Computed side-chain preferences in a helical minibinder against a STAS domain-containing protein

The target is a STAS domain-containing protein from Anaeromyxobacter, and the sequence used may be one domain of it. STAS domains take their name from sulfate transporters and anti-sigma factor antagonists. All structures and outcomes here are computed, not measured, and the predicted effects on binding may be wrong.

The target sequence is: MQIDAIRDALDVRVGRTFGASDVRRLQETIEALGPFARLSIDFGAVRQCDDAALARFASLLAWVPGALISVRGLTLHQWRLLTYLGVHPGDEDGAASTANASAS

The binder is an 89-residue helical minibinder, and its starting sequence is: SKKKLKRLLKKFAKRSKKKRFKFFKRVRGLGGLPALILVALFARVDEKVESGEEITDDELDSIMDSFEDDIDFDEDFDFDELEDLLDAD

This is the structural model for those sequences.
């Protein structure tokens, strides 16, 4: 997983797998270098995606309130799962949809 | 208490689409990461229901096993509460 933090934008390219350790790295990056106004994450290279990791990702979005969230490369199953988790990512400028962050 | 969860999954799978969707909202409303992981587990079962696939005990076991590293079925959930949420109308 490659993470590029540039000014107030966090650009993430997920590797071949997406698991709990990837979400932990994202959380640590946001805690260390945040806050970010934009989060872009690309799942296009993923071959194995842990559904529980997507749930952890949805929980993580509480740490970027008000950010423009752009998510790409998800399968239909993964998009459907994010919807059930209360996540509605926008792929357009100004179409931001922060997750309905569960109060943890 | 995988047995209690499996029974709950079977009961969930027999509910109408509207009732299954209400259950997702109720579980998500409990808050916290364990609740979100549970939503993901039930969403996997919902996907099979919507596709018309048969839901066998072995399939439910496989689904539960895929989440085993992320949740403790015996400690993270109150199954009586979950069943009440499923039965509510």
């Amino acid at each position: 997983m490659q993470i590029d933090a540039i000014r107030d934008a966090l650009d993430v390219r997920v590797g071949r797998t997406f698991g709990a350790s990837d979400v932990r790295r994202l959380q640590e990056t946001i805690e260390a270098l945040g806050p970010f106004a934009r989060l872009s994450i690309d799942f296009g290279a993923v071959r194995q995606c842990d559904d529980a990791a997507l749930a952890r990702f949805a929980s993580l979005l509480a740490w970027v309130p008000g950010a423009l969230i752009s998510v790409r490369g998800l399968t239909l199953h993964q998009w459907r799962l994010l919807t059930y988790l209360g996540v509605h990512p926008g792929d357009e400028d100004g179409a931001a949809s922060t997750a309905n962050a569960s109060a943890s | 208490s995988k047995k209690k969860l499996k029974r709950l999954l079977k009961k969930f799978a027999k509910r109408s689409k509207k009732k299954r969707f209400k259950f997702f909202k109720r579980v998500r409303g409990l808050g916290g990461l364990p609740a979100l992981i549970l939503v993901a587990l039930f969403a996997r079962v919902d996907e099979k229901v919507e596709s018309g696939e048969e839901i066998t005990d072995d399939e439910l076991d496989s689904i539960m096993d895929s989440f085993e590293d992320d949740i403790d079925f015996d400690e993270d959930f109150d199954f009586d509460e979950l069943e009440d949420l499923l039965d509510a109308d």

The site on the target is almost entirely helical. It combines small and nonpolar residues (A52, A55, A58, S59, A62, L81, L85) with the aromatic Y84, the charged D51, R56 and R80, and H77, T83 and the loop residue G86. In the starting model, helix 3 of the binder supplies most of the contacts. Binder L36, V39 and A40 lie against the nonpolar patch, while binder R44 and D46 form salt bridges with target D51 and R80. Binder F21, F24 and R28 on helix 2 gather around target Y84 and its neighbors, and binder F67 and D70 on helix 4 reach target A52, with D70 also pairing with target R56.

The first step tests I37L. I37 sits on helix 3 of the binder and makes only light contact with target A52, A55 and R56. Introducing I37L into the binder is predicted to raise its affinity for the target, and the mutation is carried forward into the baseline. L37 packs more firmly against A52 and A55, although the neighboring binder residue A40 loses its contact with L81. The likely reason is that leucine's differently branched side chain suits the two alanines.

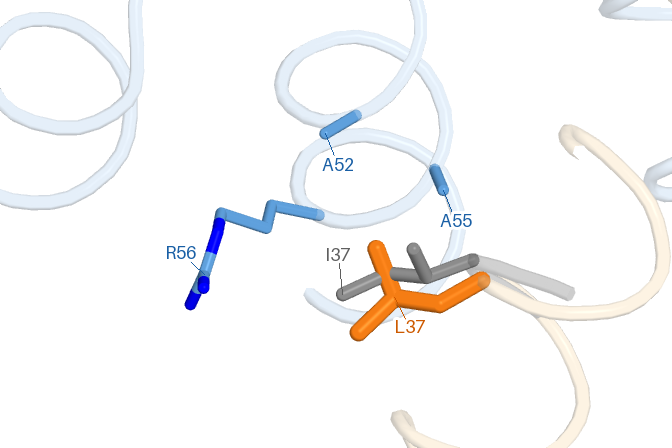
Close-up of I37L, with the old side chain in gray, the new one in orange and target residues A52, A55 and R56 in blue. Throughout, dashed lines are the polar contacts of just the one model drawn; the discussion ignores those that don't recur across predictions.

The next step combines L33Y, D46E and D70Y. In the baseline, L33 packs on target R56, D46 hydrogen-bonds to Y84, and D70 touches A52 and forms a salt bridge with R56. Versus the running best, the L33Y, D46E, D70Y variant is probably the weaker binder, by a large margin, and the baseline is kept. The model no longer places the binder with confidence, so no new contacts can be read. Losing the acid that pairs with R56 may contribute, but the three mutations cannot be separated.

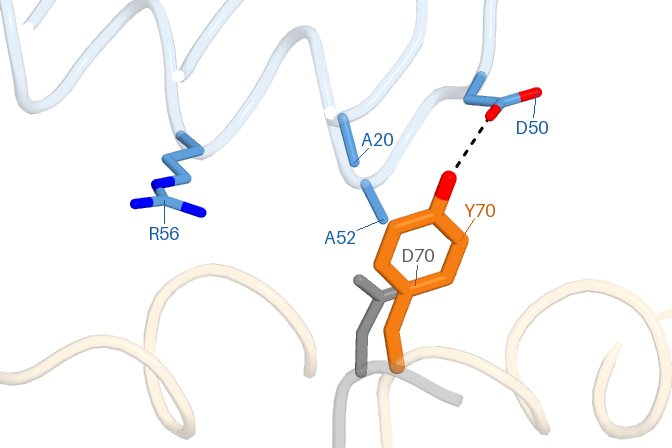
Close-up of D70Y, with target residues A20, D50, A52 and R56.

V39L follows, on helix 3, where V39 packs on target Y84 and L85. Scored against the baseline, the V39L variant receives a predicted verdict of detrimental, and it is set aside. L39 keeps L85 but loses Y84, and binder F21 and E47 also lose their contacts with Y84 and H77. The extra bulk of leucine probably fits less well here than the compact valine.

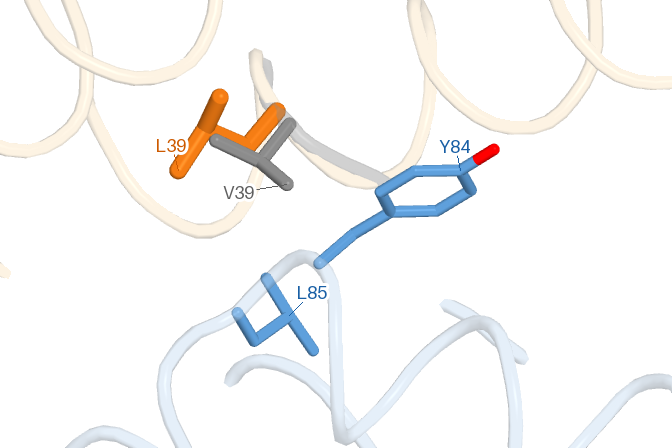
Close-up of V39L, with target residues Y84 and L85.

F21K changes a helix 2 residue whose ring packs on target Y84. The modeled complex suggests that F21K, versus the running best, leaves binding to the target about the same, and the baseline stands. K21 has no steady contact with the target. The aromatic contact from this position therefore seems to contribute little to the predicted binding.

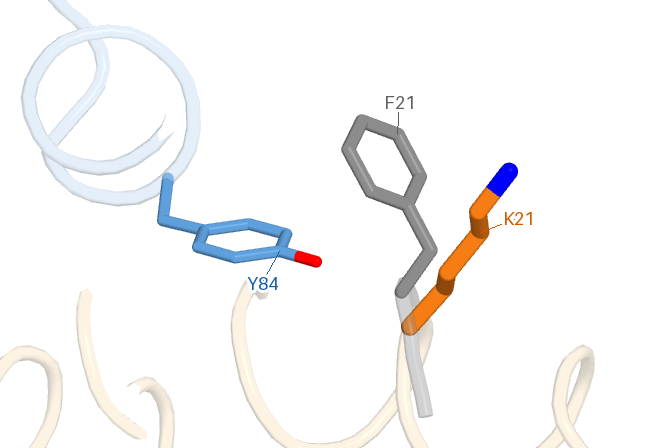
Close-up of F21K, with target residue Y84.

D70G is a single mutation on helix 4, where D70 packs on target A52 and forms a salt bridge with R56. Predicted affinity for the D70G variant goes down, and the baseline is unchanged. G70 makes no steady contact with the target. Glycine has no side chain to offer R56, so the lost charge pairing is the likely cause.

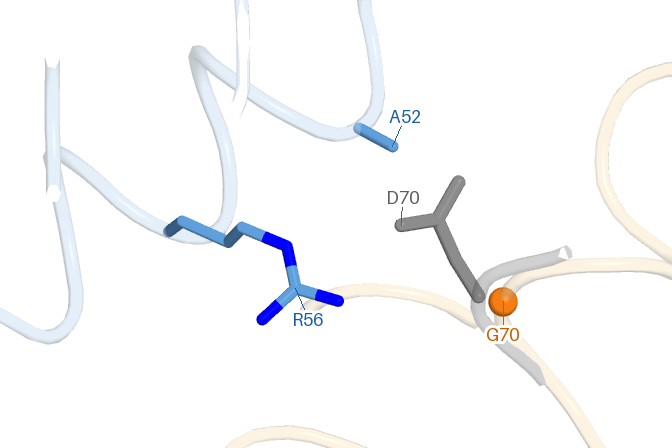
Close-up of D70G, with target residues A52 and R56.

F24E replaces the second helix 2 phenylalanine that packs on target Y84. The way I see it, F24E is a predicted loss for binding, and a large one, so F24 stays in the baseline. The model gives no trustworthy placement for the variant, and its contacts cannot be described. Exchanging a nonpolar aromatic ring for a charged side chain beside Y84 is a plausible cause.

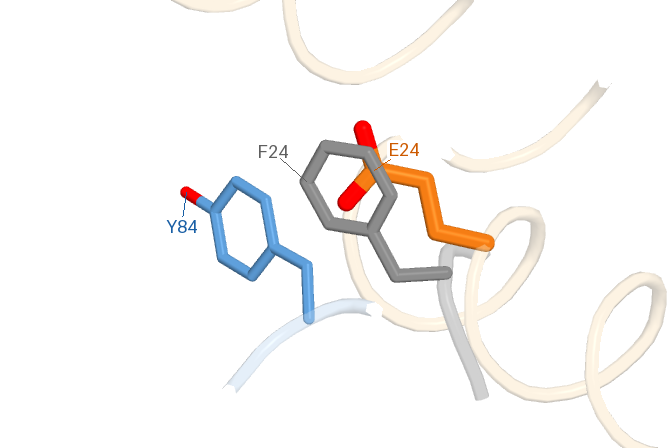
Close-up of F24E, with target residue Y84.

E47D shortens an acidic side chain on helix 3 that packs on target H77 and hydrogen-bonds to it. Introducing E47D into the binder is predicted to keep its affinity for the target about the same, and E47 is retained. D47 preserves both interactions with H77 and adds a salt bridge with R80, while binder A40 regains L81. The added contacts bring no predicted gain; what the two residues share is the negative charge, which may be what matters.

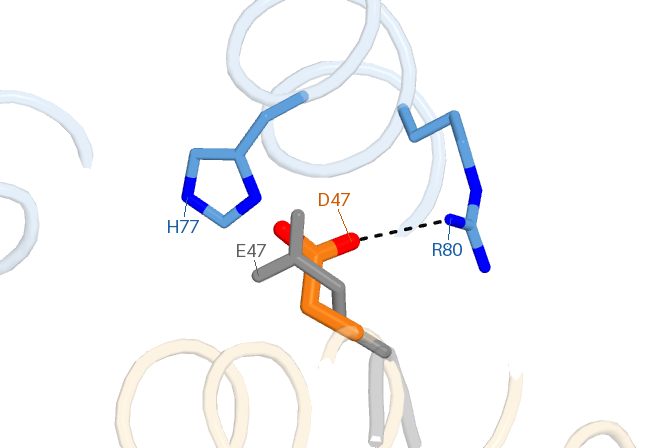
Close-up of E47D, with target residues H77 and R80.

A43Y, D46W and D70W are introduced together. A43 packs on target Y84, D46 hydrogen-bonds to Y84, and D70 touches A52 and pairs with R56. Versus the running best, the A43Y, D46W, D70W variant is probably the weaker binder, and none of the three is kept. Y43 reaches H77, L81 and Y84, W46 packs on Y84, and W70 spreads over A20, A52, A53 and R56. More aromatic contact does not compensate overall; the lost acid at position 70 may be part of the reason, though the trio hides individual effects.

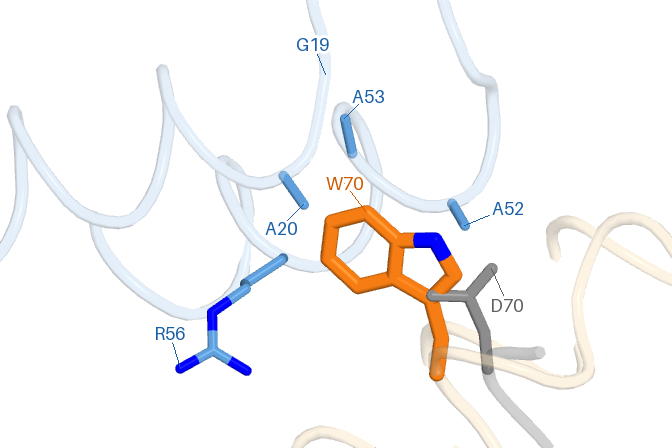
Close-up of D70W, with target residues G19, A20, A52, A53 and R56.

R44Y alters a helix 3 residue that, in this baseline, only lightly contacts target D51 and H77. Scored against the baseline, the R44Y variant draws a predicted verdict of detrimental, and R44 remains. Y44 has no steady contact with the target, and binder F21 loses Y84. Removing a positive charge near the acidic D51 is the likely cost, even though the original contact is faint.

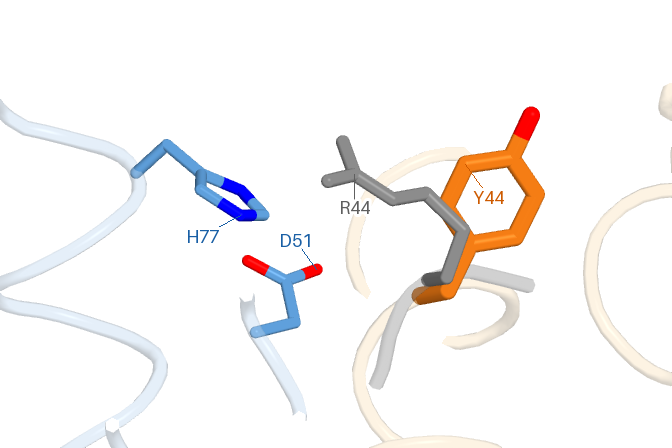
Close-up of R44Y, with target residues D51 and H77.

G32S, L36Y and E75G come as a set. Binder residues 32 and 75 lie in loops without steady target contact, whereas L36 on helix 3 packs on target A58, S59 and L85. The modeled complex suggests that the G32S, L36Y, E75G variant, versus the running best, tightens binding to the target, and all three mutations join the baseline. Y36 keeps the same three neighbors, S32 and G75 still touch nothing steadily, and binder F21 loses Y84. The larger aromatic side chain at position 36 may help, but the loop mutations could also contribute.

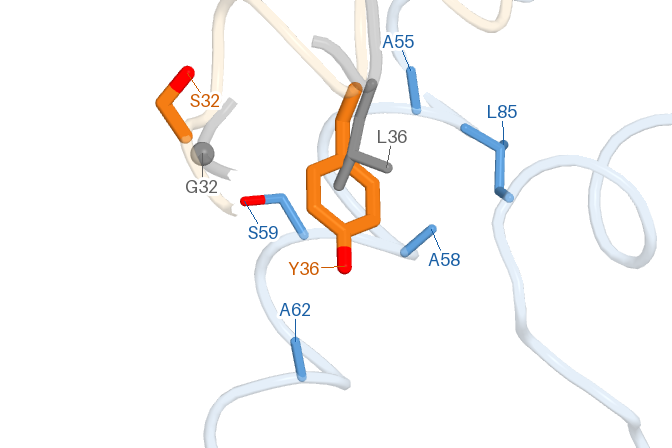
Close-up of L36Y and G32S, with target residues A55, A58, S59, A62 and L85.

L37A, V39P and A40G change three nearby helix 3 residues at once. L37 packs on target A52 and A55, V39 on Y84 and L85, and A40 lightly contacts D51, A55, L81 and L85. Predicted affinity for the L37A, V39P, A40G variant goes down sharply, and the baseline stays. The variant has no reliable modeled pose. Proline and glycine both tend to disfavor helices, so a disturbed helix 3 is a reasonable inference, but no single mutation can be blamed.

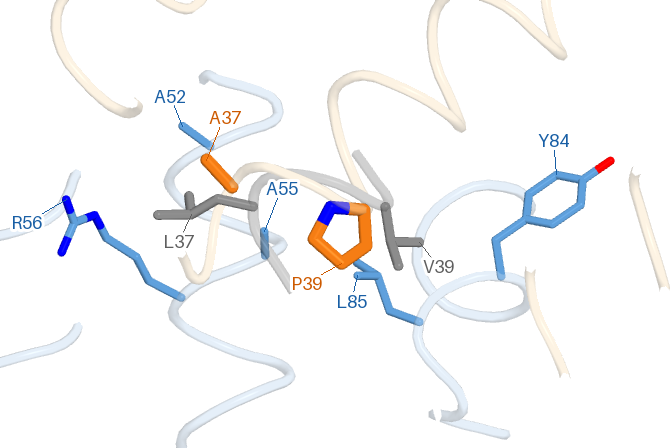
Close-up of V39P and L37A, with the variant laid onto the earlier design's pose and target residues A52, A55, R56, Y84 and L85.

A40E places an acidic side chain at that same lightly touching alanine, near target D51, A55, L81 and L85. The way I see it, A40E is a large predicted loss for binding, and A40 is kept. E40 does pack on D51, A55 and L85 and hydrogen-bonds to the backbone of A55, while binder F67 loses A52. Those contacts evidently do not pay for putting a larger, negatively charged side chain next to the acidic D51.

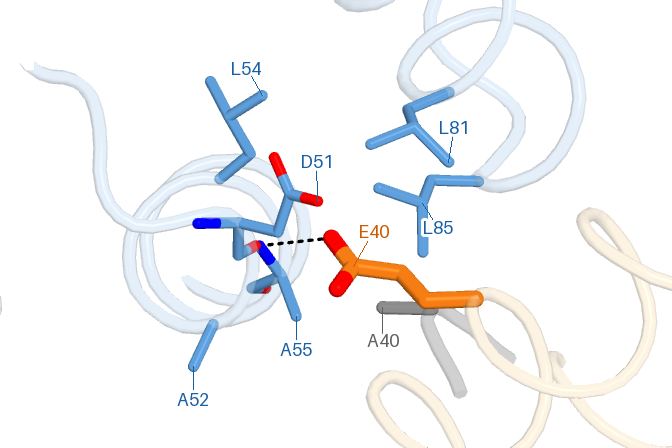
Close-up of A40E, with target residues D51, A52, L54, A55, L81 and L85.

D46Q removes a negative charge on helix 3, where D46 hydrogen-bonds to target Y84. Introducing D46Q into the binder is predicted to raise its affinity for the target, and Q46 enters the baseline. Q46 packs on Y84 instead of hydrogen-bonding to it, and binder F21 regains its Y84 contact. A neutral polar side chain may suit the tyrosine better than a charged one, though the contacts explain the gain only in part.

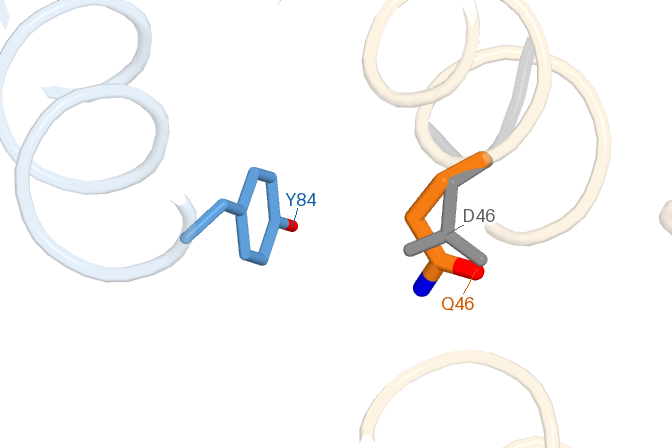
Close-up of D46Q, with target residue Y84.

F21Y returns to helix 2, where F21 packs on target Y84. Versus the running best, the F21Y variant is probably an equally good binder, give or take, and F21 is retained. Y21 packs on Y84 as well. The added hydroxyl brings no clear benefit, in keeping with a position that has little influence.

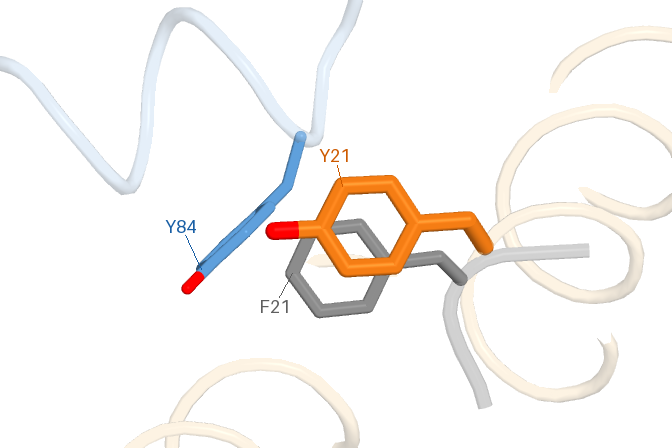
Close-up of F21Y, with target residue Y84.

A40N tries a neutral polar side chain at position 40, where the alanine now packs on target D51. Scored against the baseline, the A40N variant earns a predicted verdict of strongly detrimental, and A40 stays. No dependable pose is available to show new contacts. Since asparagine carries no charge, the difficulty here probably includes size and polarity, not charge alone.

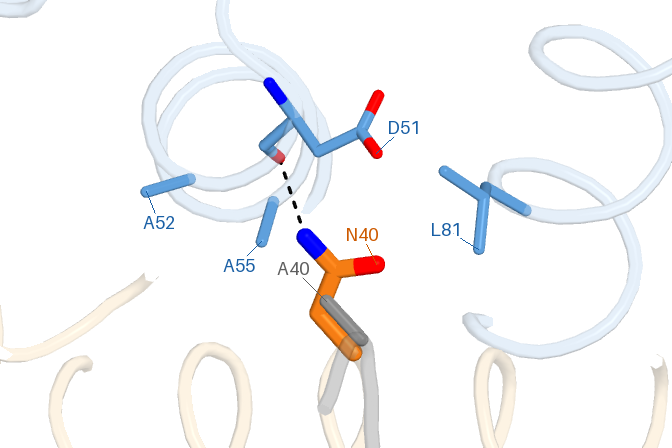
Close-up of A40N, with target residues D51, A52, A55 and L81.

L37I restores isoleucine at position 37, where L37 packs on target A52 and A55. The modeled complex suggests that L37I, versus the running best, does not appreciably change binding to the target, and L37 is kept. I37 packs on A55 and R56, and binder F67 gains D51. The earlier advantage of leucine is thus not reproduced in the altered baseline, perhaps because the surrounding contacts now compensate.

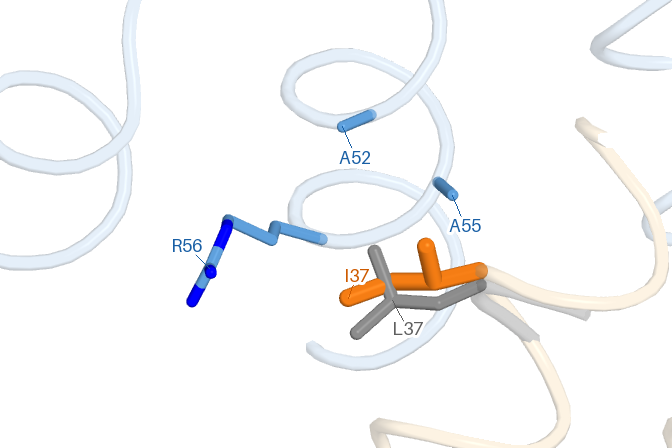
Close-up of L37I, with target residues A52, A55 and R56.

The overall best design is therefore the baseline carrying I37L, G32S, L36Y, E75G and D46Q, and it is predicted to bind far better than the starting design. Its sequence is: SKKKLKRLLKKFAKRSKKKRFKFFKRVRGLGSLPAYLLVALFARVQEKVESGEEITDDELDSIMDSFEDDIDFDGDFDFDELEDLLDAD

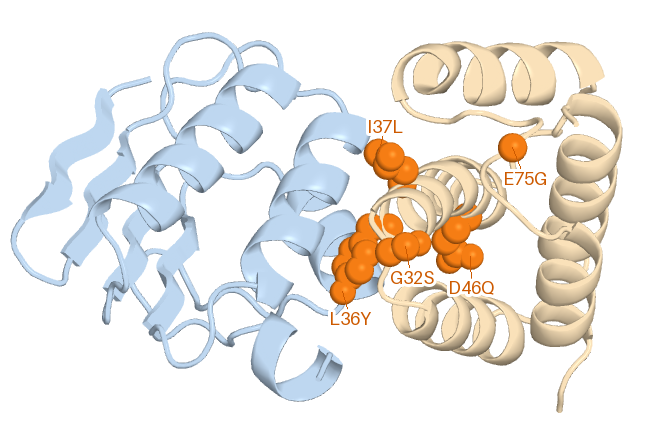
The whole final complex, with the target in pale blue, the binder in pale orange and the side chains that differ from the start shown as orange spheres.

Taken together, the predictions favor a binder that presents a compact, mostly nonpolar helix 3 to this target, with charges placed only where they meet a partner. Position 40 carries the clearest demand: it should stay a small alanine, since both larger polar replacements are predicted to be severely harmful. Position 39 favors valine over leucine. Position 37 accepts leucine or isoleucine, with leucine's advantage depending on the rest of the design. An aromatic residue at 36 is promising beside A58, S59 and L85, but its effect is not separated from the two loop mutations. Around Y84, phenylalanine at 24 should not give way to an acid, whereas position 21 tolerates wide change, and glutamine at 46 is preferred to aspartate. An acid at 70 suits R56, an arginine at 44 suits D51, and either acid serves at 47 near H77 and R80. The main things to avoid are bulk or polarity at 40, loss of the charges at 44 and 70, and the assumption that a variant with more contacts will also be predicted to bind more strongly.